# Changing a nanobody against an ABM domain-containing protein

The target was an ABM domain-containing protein from Paucilactobacillus, or possibly one domain of it: MISIANQLNVTFGSKDLLTQYISNYPERSFKLLQSNNDPDDLQYQLIDVSNEPSIFKYGKSFSIIESSGSDELRGLFNFTFFKLNNDQIKSFVALTKLKIFDNSEKPFLRALLLKDNNNINEYILLTLWATNYDLDHWRDSTSYQAIFSSLVNPITPSYSNVYYPAT

The starting nanobody was: EVQLVESGGGLVQPGGSLRLSCAASGFTSKRYFMAWFRQAPGKEREFVAESINEDNPGYGASVVGRFTMSRDDSKNTVYLQMNSLRAEDTAVYYCAAGGNTRYYRSRYYWGQGTLVTVSS

Every structure and binding effect you will meet here was computed, and none was measured.

## Asn53Ser

We begin in the binder's CDR2 with Asn53Ser. The starting design had no reliable placement on the target, so Asn53 had no assignable contacts. Seemingly, predicted affinity was about the same. The variant could not be placed either, and the start remained the parent sequence, meaning the best design so far.

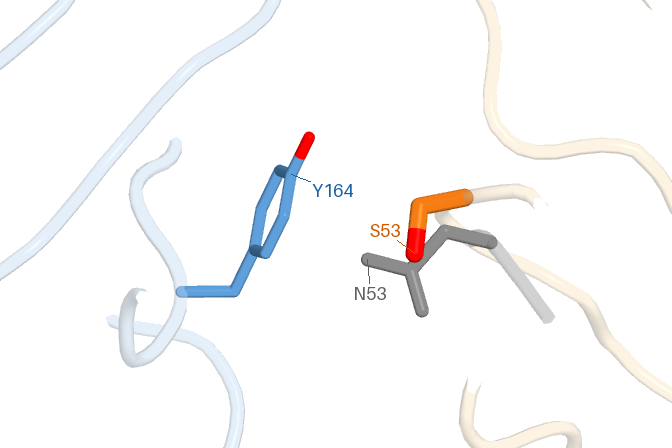
Asn53Ser near target Tyr164, with the old side chain gray, the new one orange and the target blue. The close-ups each come from a single predicted structure, whose polar contacts are dashed; only those that persist from model to model count as bonds in the text.

## Gly98Lys and Asn100Gln

Gly98Lys and Asn100Gln came together in CDR3, where the old contacts were equally uncertain. Following these changes, the modelled complex was more stable, and both were kept. The binder now had a defined position: Lys98 formed a salt bridge with target Asp136, and Gln100 a backbone hydrogen bond to target Asn37. Pairing opposite charges plausibly helped, but neither change was tested alone.

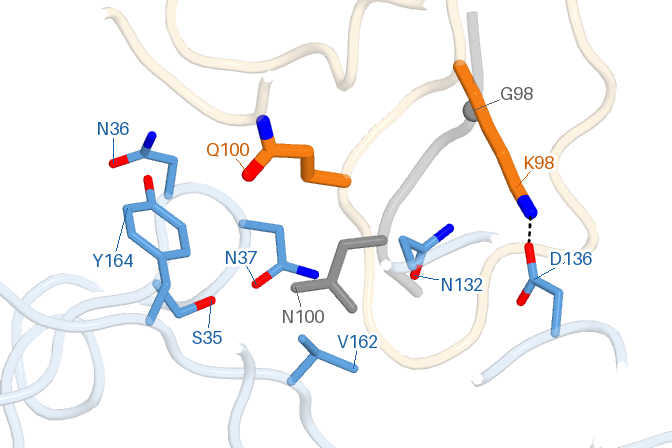
Gly98Lys and Asn100Gln among target residues including Asn37, Asp136 and Val162.

## Arg31Ser

Arg31Ser shortened a CDR1 residue that grazed target Asn36 and Asn37. In our computations, binding was essentially unchanged, and Arg31 stayed. Ser31 had no lasting contact, and binder Gln100 lost its hydrogen bond to target Asn37, which suggests that bond was dispensable.

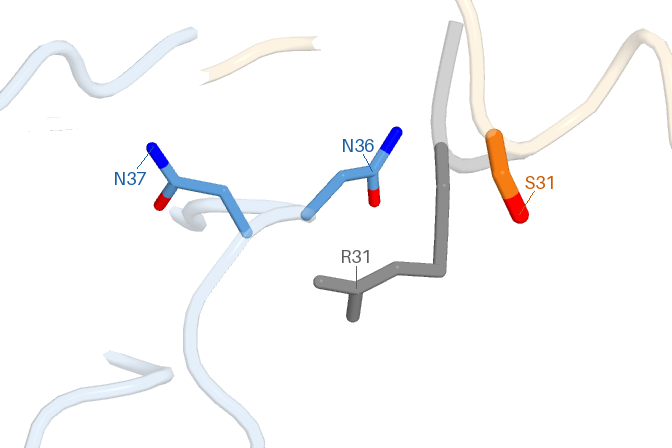
Arg31Ser beside target Asn36 and Asn37.

## Gly58Leu

Gly58Leu replaced a CDR2 glycine that brushed target Thr131. When leucine went in, predicted affinity fell, so the change was dropped. The binder no longer had a reliable placement. Perhaps leucine lacked room, or the backbone needed glycine's flexibility.

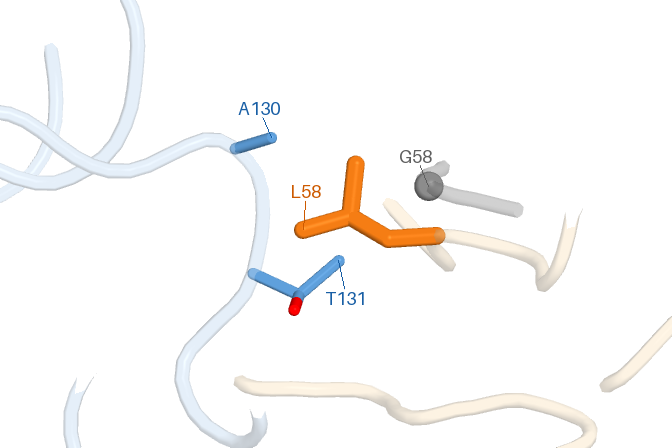
Gly58Leu beside target Ala130 and Thr131.

## Asn56Tyr

Asn56Tyr changed a CDR2 residue with no consistent partner. With tyrosine present, the binder's predicted hold tightened, and this variant became the parent sequence. Tyr56 lay against target Leu76, Tyr164 and Pro165, probably covering a hydrophobic patch that small, polar asparagine had left open.

Elsewhere, binder Arg31 took over from binder Arg102 in a salt bridge with target Asp38, and binder Arg105 settled against target Arg139.

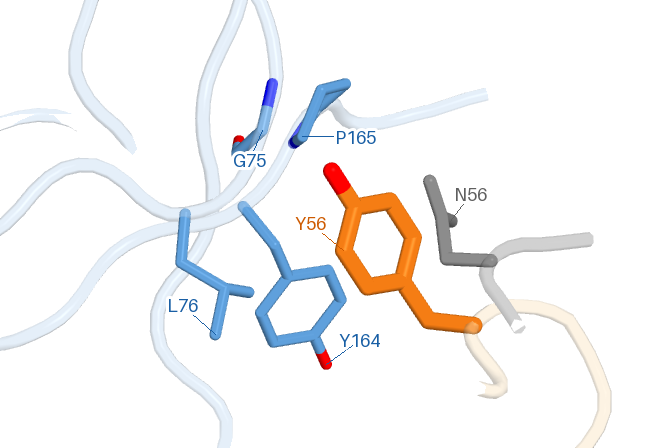
Asn56Tyr with target Gly75, Leu76, Tyr164 and Pro165.

## Arg31His

Arg31His replaced the arginine now paired with target Asp38. Compared with the parent sequence, predicted affinity seemed the same, and arginine stayed. His31 hydrogen-bonded to the backbone of target Asn36. That may have compensated, or the salt bridge may have been worth little.

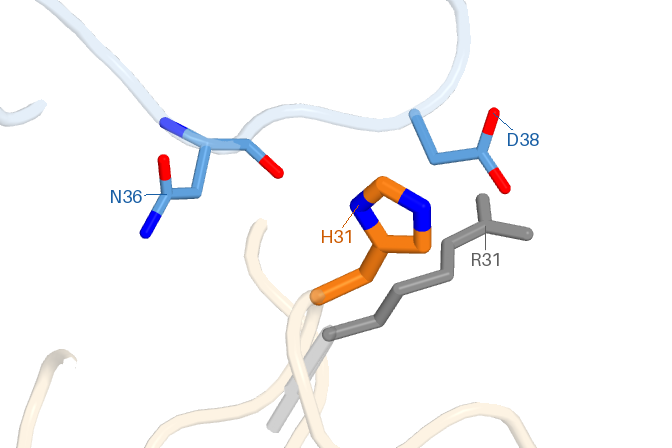
Arg31His with target Asn36 and Asp38.

## Phe33Asn

Phe33Asn removed a CDR1 ring that rested on target Asn132. Following the change, the modelled complex was about equally stable, and Phe33 remained. Asn33 only skimmed that same target residue, so the ring's packing apparently added little at this stage.

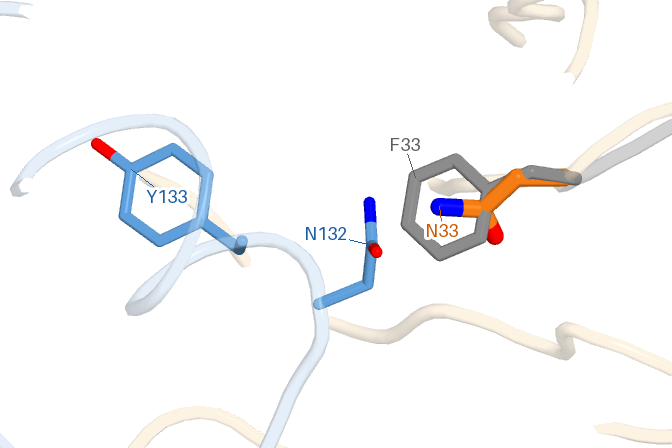
Phe33Asn with target Asn132 and Tyr133.

## Arg31Tyr

Arg31Tyr put an aromatic ring in place of the salt-bridge partner of target Asp38. Binding was predicted to stay about level, and the parent sequence stood. Tyr31 found no stable contact, and binder Arg102 stopped packing against target Tyr159. With no new contact to compensate, we can infer that the bridge contributed little, as is common for charge pairs exposed to water.

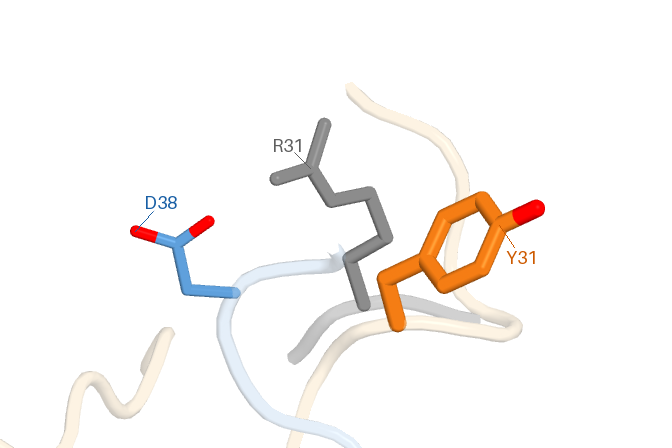
Arg31Tyr beside target Asp38.

## Arg102Lys

Now consider Arg102Lys in CDR3. The arginine paired with target Asp40, lay against target Tyr159 and Asn161, and shared a backbone-to-backbone hydrogen bond with target Ser160. When lysine went in, predicted affinity held, and the change was set aside. Lys102 only brushed target Asp41, Ser160 and Asn161. The contacts do not explain why losing so much cost so little.

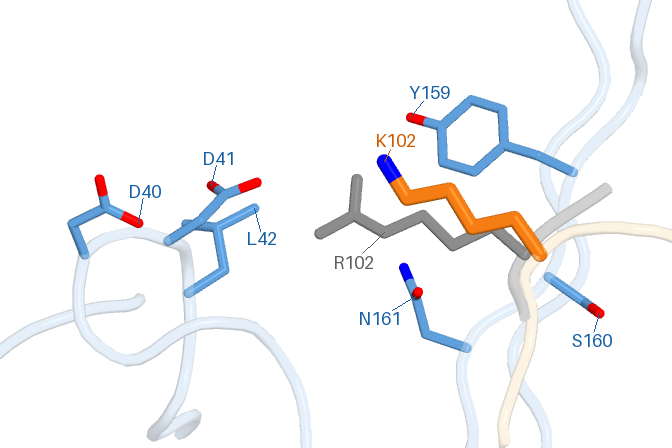
Arg102Lys among target residues including Asp40, Asp41, Tyr159, Ser160 and Asn161.

## Asn53Ser revisited

Asn53Ser returned, with Asn53 now packing against and hydrogen-bonding to target Tyr164. With serine present, the predicted grip tightened, and the change was carried forward. Ser53 kept the packing without the hydrogen bond, while binder Lys30 gained a backbone hydrogen bond to target Asn36.

The smaller side chain may have let the loops settle better. Notice that the same change had been neutral at the start, perhaps because there was no established interface to refine.

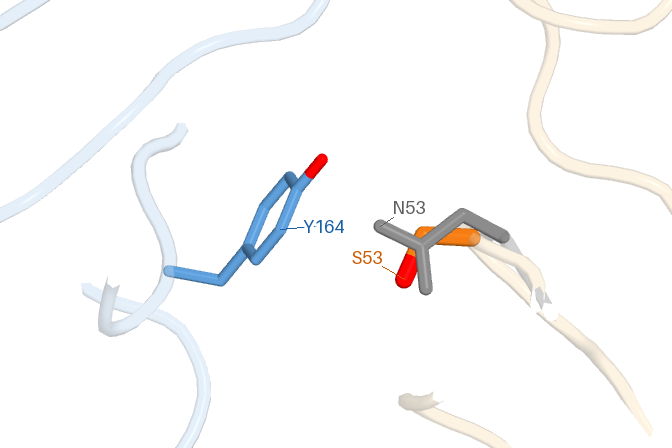
Asn53Ser beside target Tyr164.

## Arg105Lys

Arg105Lys altered a CDR3 residue that formed a salt bridge with target Asp140. The variant's computed affinity roughly matched that of the parent sequence, so Arg105 stayed. Lys105 retained the positive charge but made no persistent contact, suggesting that this particular bridge was optional.

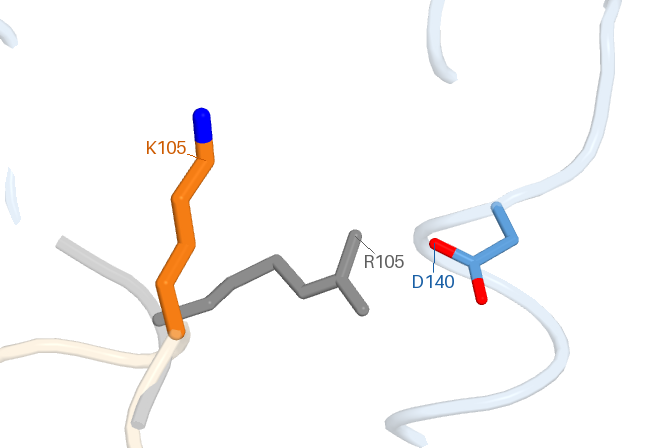
Arg105Lys beside target Asp140.

## Glu50Val and Tyr108Thr

Glu50Val in CDR2 arrived with Tyr108Thr in CDR3. Glu50 sat against target Thr131 and Asn132 and hydrogen-bonded to the target backbone at Asn132 and Tyr133, while Tyr108 grazed target Asp136. Following these changes, the modelled complex was far less stable, and both were discarded.

The binder lost its defined position. Target Asn132 and Tyr133 lie at the start of a helix, where a carboxylate can accept hydrogen bonds from exposed backbone amides. Valine's side chain cannot, which makes Glu50Val the likelier cause, although this variant did not separate the two.

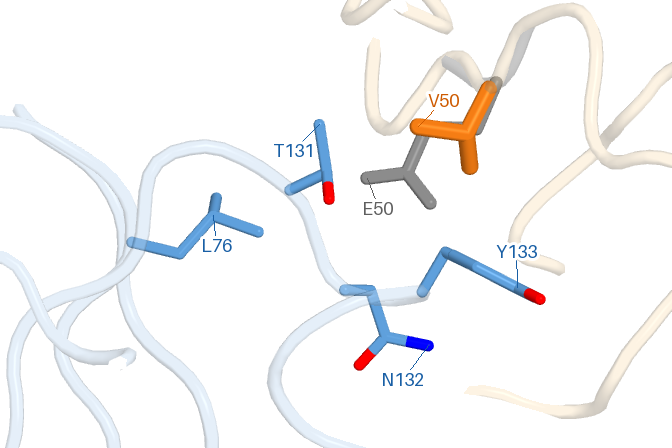
Glu50Val, with the variant laid onto the parent sequence's pose, beside target Leu76, Thr131, Asn132 and Tyr133.

## Ile52Phe

Ile52Phe enlarged a CDR2 residue that nestled against target Leu76 and Tyr164 and made a backbone hydrogen bond to target Asn36. Our computations predicted weaker binding, and Ile52 stayed.

Phe52 kept that packing and reached target Val162, while binder Arg31 came against target Asn36 and Asn37. However, binder positions 52 and 30 both lost their backbone hydrogen bonds to target Asn36. The bulkier ring probably displaced the loops.

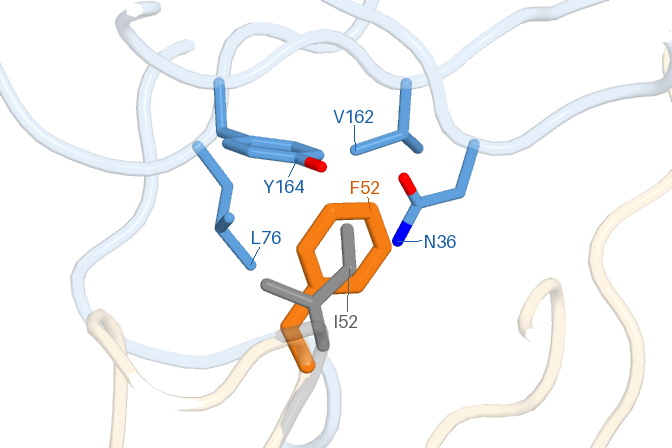
Ile52Phe with target Asn36, Leu76, Val162 and Tyr164.

## Ser29Phe

Ser29Phe changed a CDR1 residue with no regular target contact. When phenylalanine went in, predicted affinity rose, giving a new parent sequence. Phe29 had no regular contact either, but binder Gln100 now rested on target Val162, and binder Lys30 lost its backbone hydrogen bond to target Asn36. Any benefit was presumably indirect, perhaps through loop shape.

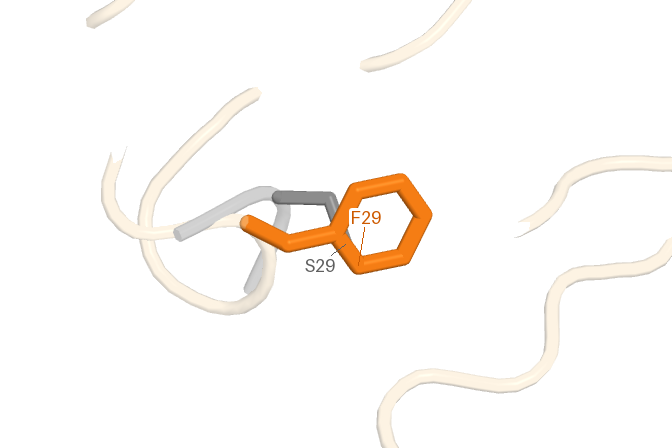
Ser29Phe, with no target residue close enough to draw.

## Lys30Arg

Lys30Arg swapped positive side chains at a CDR1 position that lightly touched target Asn36. With arginine present, the predicted hold was much the same, and Lys30 remained. Arg30 made the same glancing contact, so this position probably mattered little.

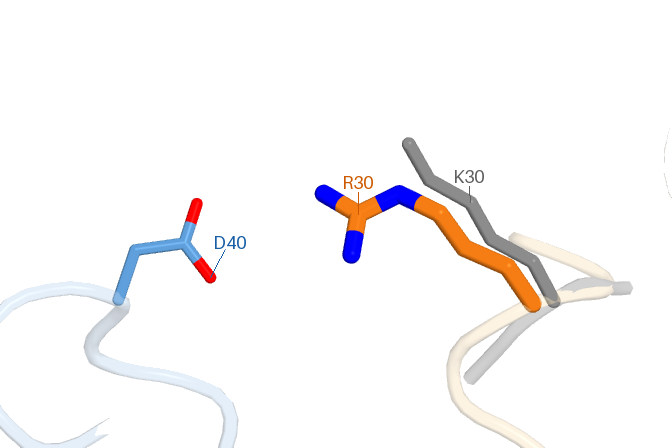
Lys30Arg near target Asp40.

## Lys98Arg

Lys98Arg made the same swap at the CDR3 salt bridge with target Asp136. Predicted affinity came out lower than that of the parent sequence, and lysine was retained. Arg98 still formed the bridge, and binder Arg105 now joined it. Arginine's broader head may have fitted less well, but the contacts alone do not account for the loss.

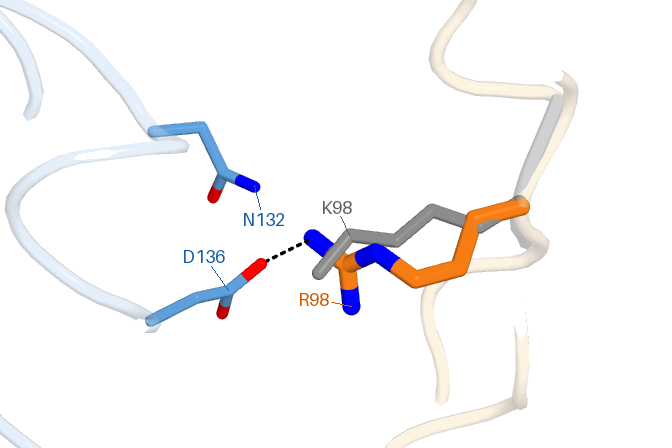
Lys98Arg with target Asn132 and Asp136.

## Arg105Gly

Arg105Gly removed a side chain that paired with target Asp140 and lay against target Arg139 despite their like charges. Following the change, the modelled complex was less stable, so Arg105 stayed. Gly105 had no lasting contact, and binder Tyr104 moved against target Arg139.

Remember that lysine had lost the bridge without penalty. The cost here more likely came from removing the positive charge or making the loop too flexible.

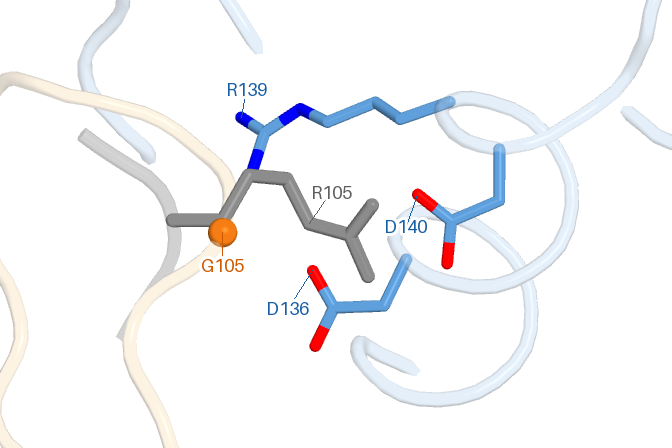
Arg105Gly with target Asp136, Arg139 and Asp140.

## Ser29Phe, Asn53Ser, Asn56Tyr, Gly98Lys and Asn100Gln together

The best design overall carried these five changes: EVQLVESGGGLVQPGGSLRLSCAASGFTFKRYFMAWFRQAPGKEREFVAESISEDYPGYGASVVGRFTMSRDDSKNTVYLQMNSLRAEDTAVYYCAAKGQTRYYRSRYYWGQGTLVTVSS

It was predicted to bind far better than the start, with a confidently modelled interface.

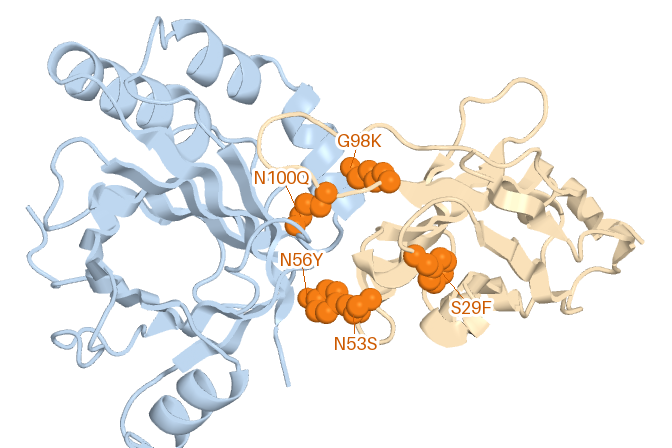
The final complex, with the target pale blue, the binder pale orange and the changed side chains as orange spheres.

So what did this target want? In the binder's CDR2, the predictions favored an aromatic residue at 56 over target Leu76, Tyr164 and Pro165, with isoleucine at 52 and a small serine at 53. They also supported keeping Glu50 against the target backbone at Asn132 and Tyr133. Binder framework residues Phe37 and Phe47 met target Tyr133, though neither was varied.

In CDR3, the predictions favored lysine at 98 facing target Asp136, accompanied by glutamine at 100 against target Asn37 and Val162, and a long, positive side chain at 105. In CDR1, phenylalanine at 29 seemed to help indirectly. Binder positions 30, 31, 33 and 102 tolerated the changes tried.

The predictions argued against extra bulk at binder positions 52 and 58, arginine at 98, glycine at 105 and, above all, Glu50Val combined with Tyr108Thr.